Designing a minibinder against an EAL domain-containing protein

How does a small helical protein cover a surface that is partly greasy, partly charged and partly made of loops? This site on an EAL domain-containing protein from Sphingomonadales poses that problem, with nonpolar side chains lying beside acids, bases and exposed backbone.

The target sequence is: MEIRRLDLDVAIYRDRVQVTDRVTGKFVDQRADYPFSSATNIIAEPRFLEDTLVKAIRQMLEGGFSLRHPIAHVIASELPLSPTQKMQVETCLREAGMGEIVFDL

The starting design, a 72-residue minibinder, is: DAERLRRIAELGDILNELFFAAIDTRMGYRRLVRRNGHPVRADYERYIRTENTLERRSDIVTDMILELDAQQ

Computed backbone of the complex, before any changes:
Amino acid sequence: MEIRRLDLDVAIYRDRVQVTDRVTGKFVDQRADYPFSSATNIIAEPRFLEDTLVKAIRQMLEGGFSLRHPIAHVIASELPLSPTQKMQVETCLREAGMGEIVFDL
Amino acid sequence: DAERLRRIAELGDILNELFFAAIDTRMGYRRLVRRNGHPVRADYERYIRTENTLERRSDIVTDMILELDAQQ
């Protein structure tokens, strides 16, 4: 058991997210229950991206905890993110409980 | 020092519950706004009070974990 703030890597794919604990390598691959992507917009339904992130974070925190709201590093996206889409991702991550969002694309 | 780590793990479980309770509270409020078509002041005030309570409890539990961790 580690007593620390979680530091998470987040990768966004069409209708799927992957979250990895940067320190332990614990890995979660979460498919969306409802599509958040469309043919032309990887984030057509931000609400469903948020839901998908919440499910992934819930699995990540299973058996442990984060001392403070985790840090999220967005390290990959299946398609390039426009400035508007980066704002959407940041909002979804904050709504899913992340306390700090860093884009490392 | 297994007892100290066990207490920290128990507090960690509580912290997780508070973490997800805050998310659920915010999502619940947003669903009300969508259903009503606009924010309602009473719903917003109840949401803010709940969120503030959860955050205060989270801060308390965090401090308890840090205090136990410092007792090495």

The binder's first helix supplies most of the interface, while its second helix meets target Ile3, Phe65 and Leu67. Each variant is made from the parent sequence, meaning the best design so far, and is compared with it. All structures and outcomes here are computed predictions, untested by experiment.

What's the predicted binding outcome of E55S? No meaningful shift. Binder Glu55, on the second helix, only grazes target His69, and serine finds no lasting partner. Binder Thr62 also loses its hydrogen bond to the backbone of target Leu67, so neither interaction seems essential. The starting design remains the parent sequence.

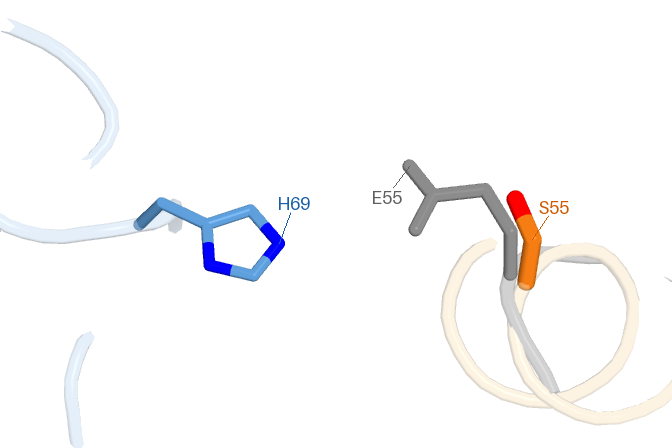
E55S is shown with target His69, with the old side chain in gray, the new one in orange and target residues in blue. In every panel, a dashed line is a polar contact in that particular model; the text counts only contacts that most of the models share.

After the L15F substitution, does predicted binding go down? Yes, it goes down. Leu15, on the binder's first helix, lies lightly against target Phe65, Ser66 and Leu67. Phenylalanine leans on target Arg68 instead, while binder Thr62 loses its hydrogen bond and binder Leu5 leaves target Met1. The larger ring may disturb the fit along this loop.

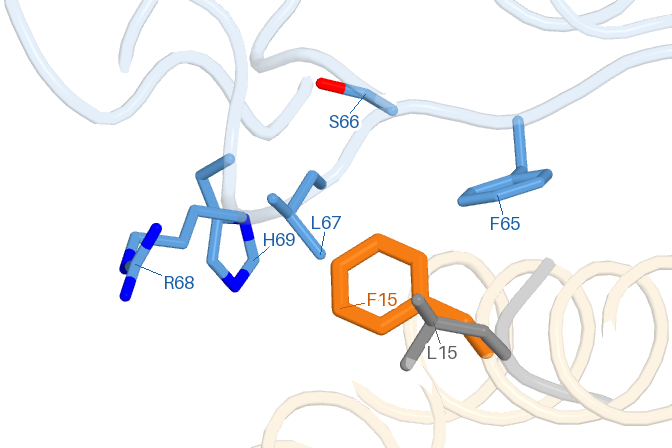
L15F is shown with the target loop from Phe65 to His69.

Does the R30K variant represent an improvement in predicted binding? No, it is neither better nor worse. Lysine keeps the salt bridges that Arg30, on the binder's first helix, makes with target Glu50 and Glu95, so either positive side chain appears to serve. A new hydrogen bond from binder Glu55 to target His69 brings no evident gain.

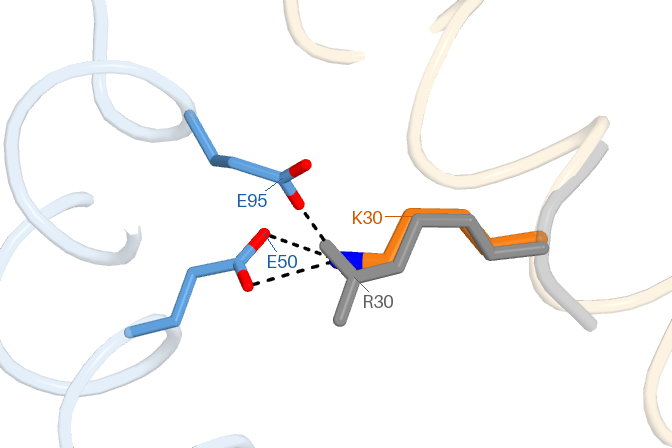
R30K appears with target Glu50 and Glu95.

Are L15F and D69E together tolerated without loss of predicted affinity? No, a great deal is lost. In the parent sequence, Leu15 brushes the target loop and Asp69, on the second helix, rests against target Ile3. The variant cannot be placed reliably on the target, so no new contacts explain the fall. L15F alone costs less, suggesting that D69E adds harm in this combination.

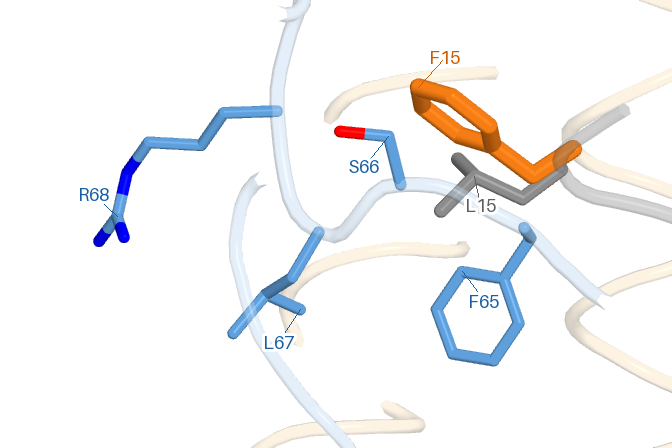
L15F is drawn with target Phe65, Ser66, Leu67 and Arg68.

Would L5V be expected to make binding worse or better? Neither. Leu5, near the start of the binder's first helix, touches target Met1, and the shorter valine has no consistent contact. This peripheral packing seems to contribute little.

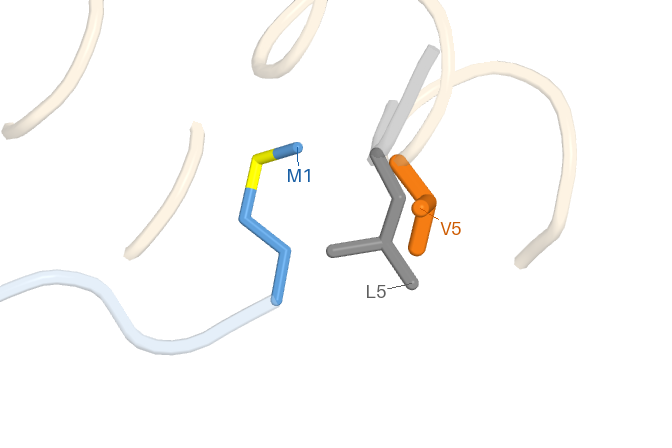
L5V is shown with target Met1.

If I65F were made, would you predict a stronger or weaker binder? Much weaker. Ile65, on the binder's second helix, nestles against target Phe65 and Leu67. With phenylalanine there, no dependable binding arrangement emerges. Both side chains are hydrophobic, so the likely trouble is the ring's size and shape.

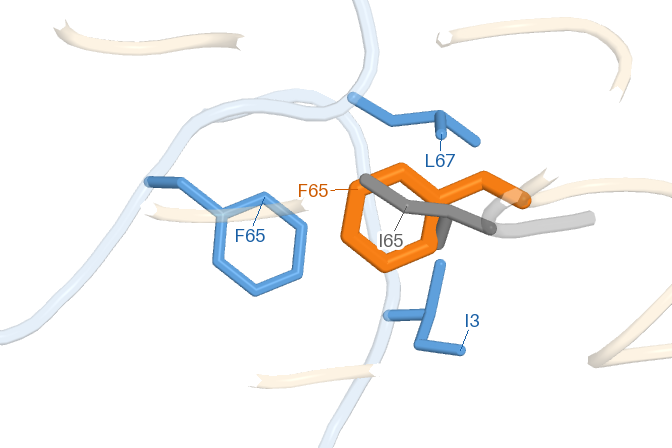
I65F appears with target Ile3, Phe65 and Leu67.

What's the modelled binding outcome of A9I with R30K? No meaningful shift. On the binder's first helix, Ile9 touches target Met1 as alanine does, and Lys30 keeps both salt bridges. Binder Leu5 and Ile8 lose touch with Met1, so the added bulk may merely redistribute the packing.

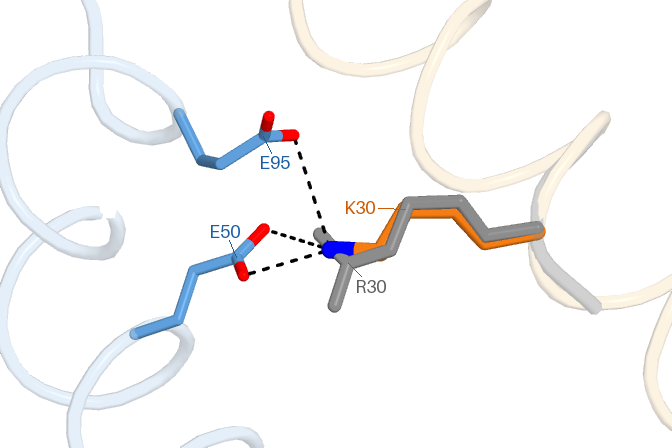
R30K is drawn with target Glu50 and Glu95.

After I65M, does computed binding go down? Yes, it does. Methionine still reaches target Phe65 but loses Leu67. Farther away, binder Arg26 loses its hydrogen bond to the backbone of target Glu95, and binder Arg30 its salt bridge to target Glu50. Taken with I65F, this suggests that compact, branched isoleucine helps seat the whole binder.

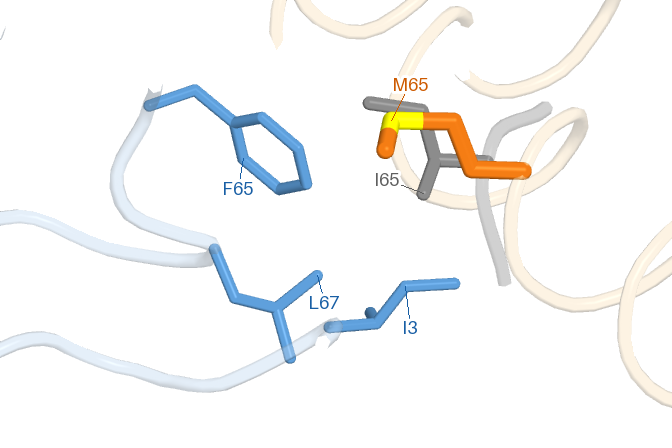
I65M is shown with target Ile3, Phe65 and Leu67.

Does the variant with I8F and I65F represent a predicted improvement? No, a large regression. Binder Ile8, on the first helix, lies against target Met1, Ile3 and Phe65, sharing the last with binder Ile65. With both made aromatic, the binder's placement becomes uncertain. I65F does that alone, so the effect of I8F is unknown.

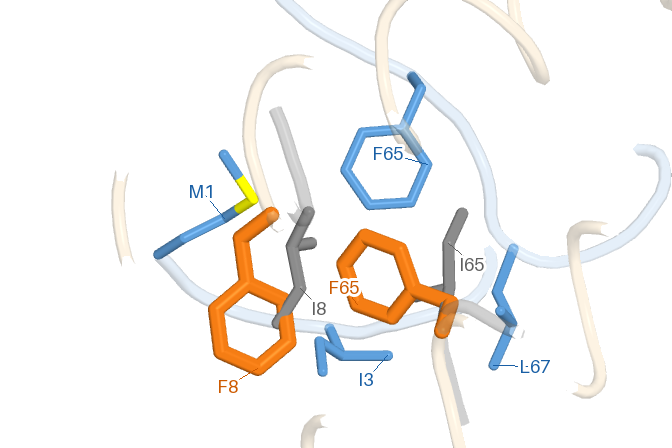
I8F and I65F appear with target Met1, Ile3, Phe65 and Leu67.

Is A9I with F20L tolerated without loss of modelled affinity? No, some is lost. Binder Phe20, on the first helix, spans target Ile57, Arg58 and Leu61, whereas leucine reaches only Arg58. Binder Ile9 keeps the contact with target Met1. Since A9I does no evident harm alongside R30K, the missing ring is the likelier cause, though F20L is not tried alone.

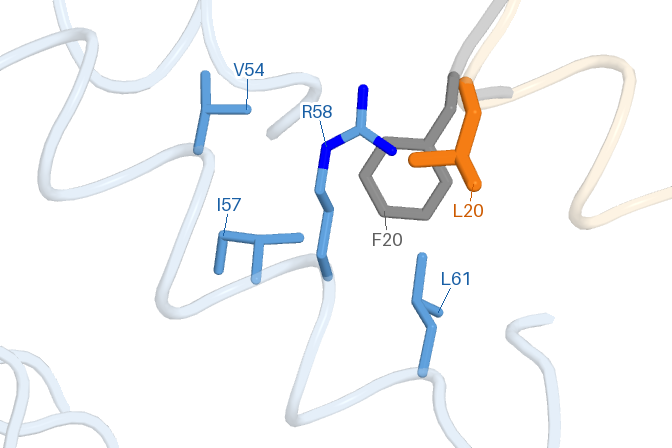
F20L is drawn with target Val54, Ile57, Arg58 and Leu61.

Hypothetically, would E51M with T62N make predicted binding worse or better? Better. Both sit on the binder's second helix. Thr62 touches target Leu67 and hydrogen-bonds to its backbone, and Asn62 moves both interactions to target Arg68. Binder position 51 has no stable contact before or after. The longer amide may suit the loop backbone, but neither substitution can be credited alone. Both enter the parent sequence, the first changes to be kept.

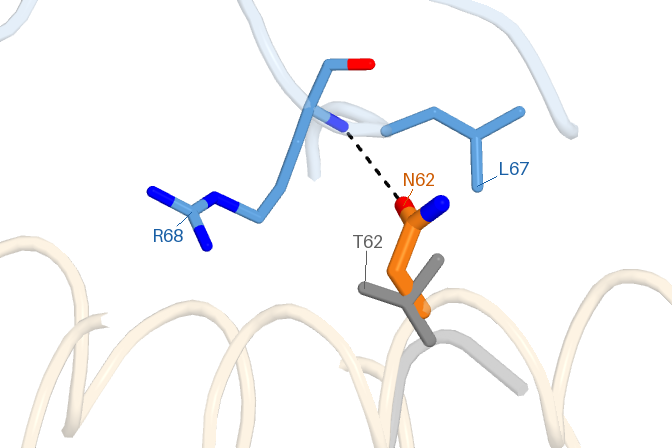
T62N is shown with target Leu67 and Arg68.

If M27R were made, would you expect a stronger or weaker binder? Stronger. Met27, on the binder's first helix, hardly reaches target Glu50 and Asp51. Arginine forms salt bridges with both and also lies against target Val54. Giving these acids a positive partner plausibly explains the gain, and M27R joins the parent sequence.

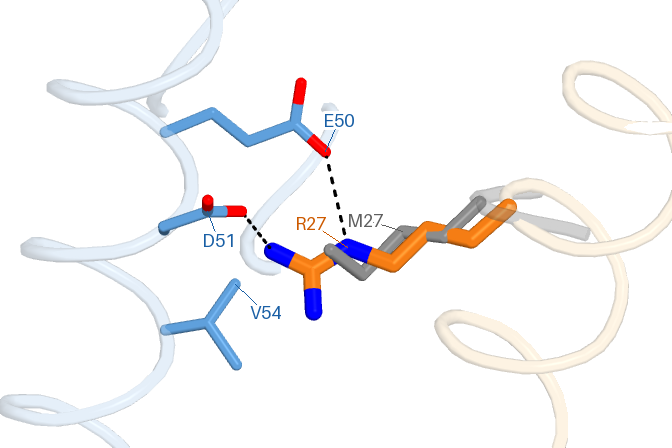
M27R appears with target Glu50, Asp51 and Val54.

What's the predicted binding outcome of G12M with N16V? A large reduction. On the binder's first helix, Gly12 only skims target Phe65, while methionine presses against target Ile3, Gly64 and Phe65. Binder Asn16 hydrogen-bonds to the backbone of target Leu61 and Gly64; valine still touches Leu61 but cannot make those bonds. Binder Ile8 also loses target Ile3 and Phe65. Crowding, lost hydrogen bonds or both could be responsible.

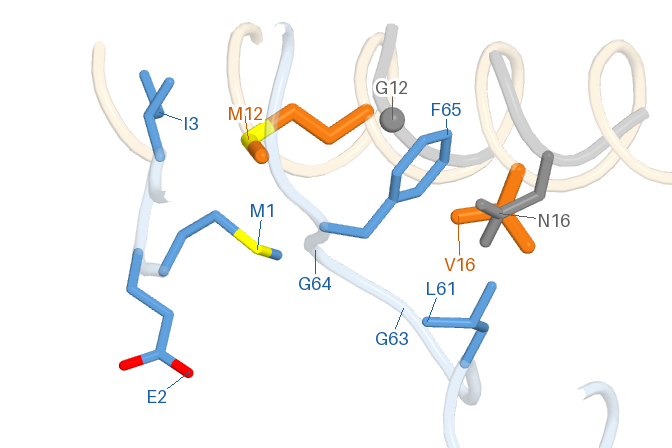
G12M and N16V are drawn with target residues including Ile3, Leu61, Gly64 and Phe65.

After I48R, does predicted binding go down? No, it goes up instead. Neither isoleucine nor arginine at this position on the binder's second helix keeps contact with the target, so the contacts do not explain the gain. I48R is carried forward in the parent sequence.

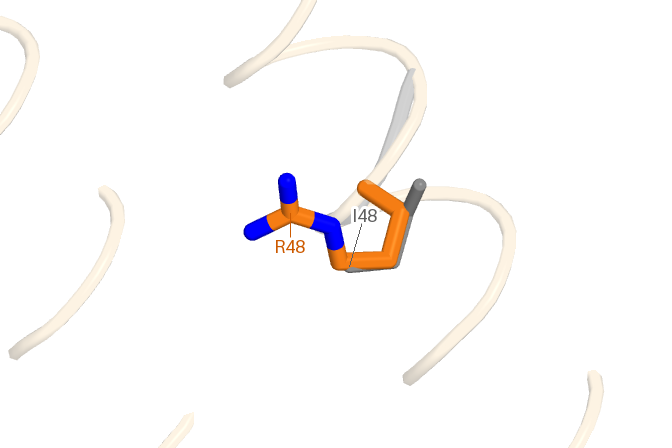
I48R is shown with no target residue near enough to draw.

Does the G12Y variant represent an improvement in modelled binding? No, a severe regression. Binder Gly12 sits just within reach of target Phe65, and with tyrosine no trustworthy complex is predicted. Together with the variant containing G12M, this suggests that there is little room for bulk here.

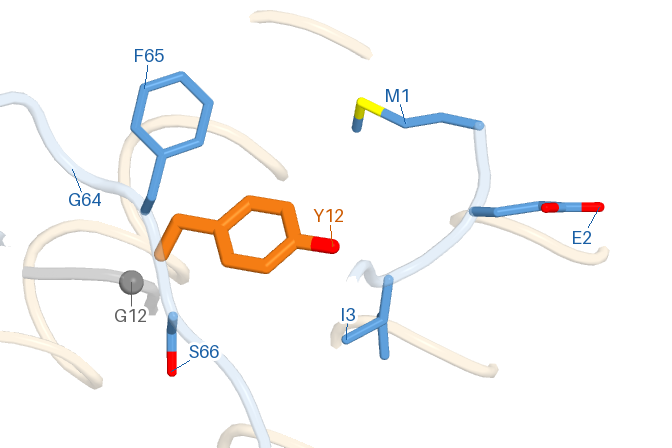
G12Y appears with target residues including Ile3, Gly64, Phe65 and Ser66.

Is N62V tolerated without loss of predicted affinity? Yes, it is about unchanged. Valine gives up the hydrogen bond from binder Asn62 to the backbone of target Arg68 and settles against target Leu67. Nonpolar packing may compensate for the lost bond. The parent sequence keeps asparagine.

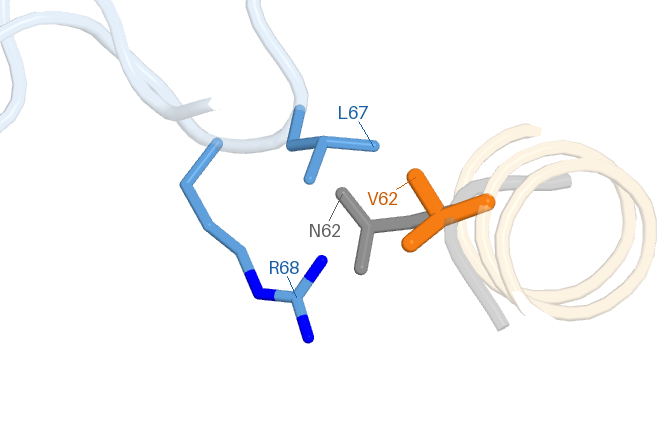
N62V is drawn with target Leu67 and Arg68.

Would N62V with E67D be expected to make binding worse or better? Neither better nor worse. Binder Val62 again trades the hydrogen bond for contact with target Leu67. Binder position 67, also on the second helix, has no lasting target contact as either acid, which may be why shortening it matters little. Neither substitution is kept.

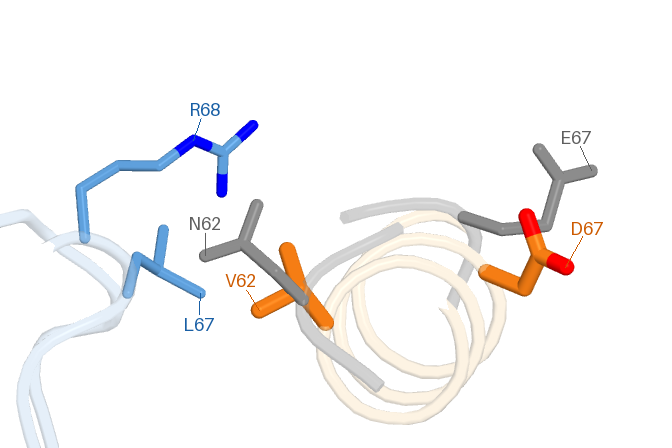
N62V and E67D are shown with target Leu67 and Arg68.

If R27Y were made, would you call the predicted result a stronger or weaker binder? Weaker. Tyrosine hydrogen-bonds to target Asp51, but lacks binder Arg27's salt bridges to target Glu50 and Asp51 and its contact with Val54. With both methionine and tyrosine behind arginine, positive charge looks like the useful property.

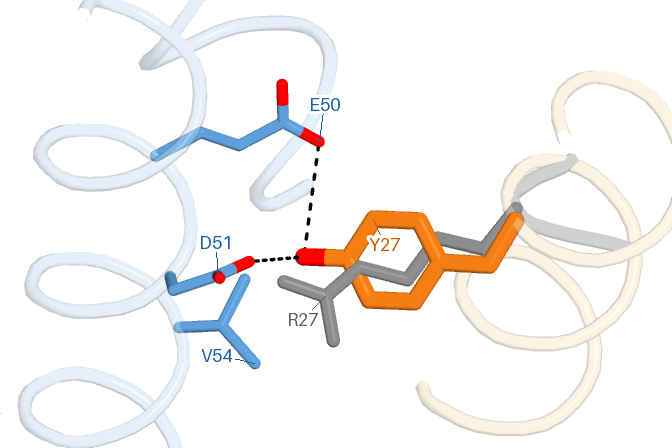
R27Y appears with target Glu50, Asp51 and Val54.

What's the computed binding outcome of F19R? A large reduction. Phe19, on the binder's first helix, sits among target Ile57, Leu61, His69, Pro70 and Gly97. Arginine instead hydrogen-bonds to the backbone of target Ser66 and Leu67 and lies against Arg68 and His69, while binder Asn62 loses its hydrogen bond. The new polar contacts apparently cannot replace a ring in this largely nonpolar patch.

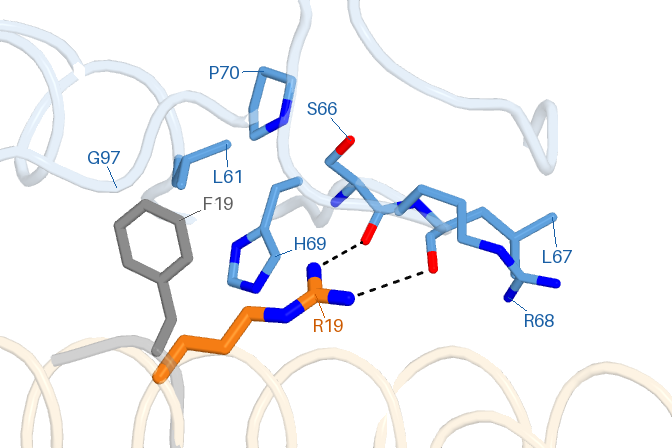
F19R is drawn with target Leu61, Ser66 to Pro70, and Gly97.

The best design overall carries M27R, I48R, E51M and T62N. It is predicted to bind far better than the starting design, and its interface is modelled with confidence.

Its sequence is: DAERLRRIAELGDILNELFFAAIDTRRGYRRLVRRNGHPVRADYERYRRTMNTLERRSDIVNDMILELDAQQ

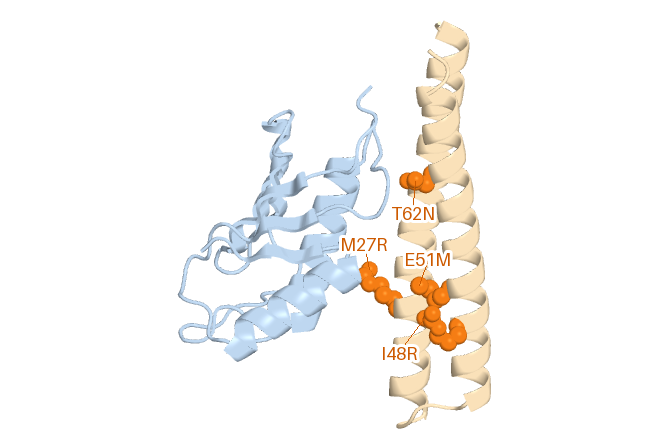
The final complex is shown with the target in pale blue, the binder in pale orange and the side chains that differ from the start as orange spheres.

So what does this target want from a binder? The predictions favor closely fitted hydrophobic side chains: binder Phe19 against the patch around target Leu61 and Pro70, probably a ring at binder position 20 too, and binder Ile8 and Ile65 around target Phe65. They favor positive charge facing target Glu50, Asp51 and Glu95, supplied by binder Arg26, Arg27 and either arginine or lysine at position 30.

Along the target's backbone, binder Asn16 makes hydrogen bonds that seem worth keeping, while binder position 62 accepts asparagine or valine. The favored design also has Arg48 and Met51, though neither has a clear interface role and Met51 is never assessed alone.

The predictions argue against bulk at binder position 12, phenylalanine at 15, phenylalanine or methionine at 65, arginine at 19 and loss of the charge at 27. In general, they favor preserving the shape of the nonpolar contacts while supplying partners for the acids beside them.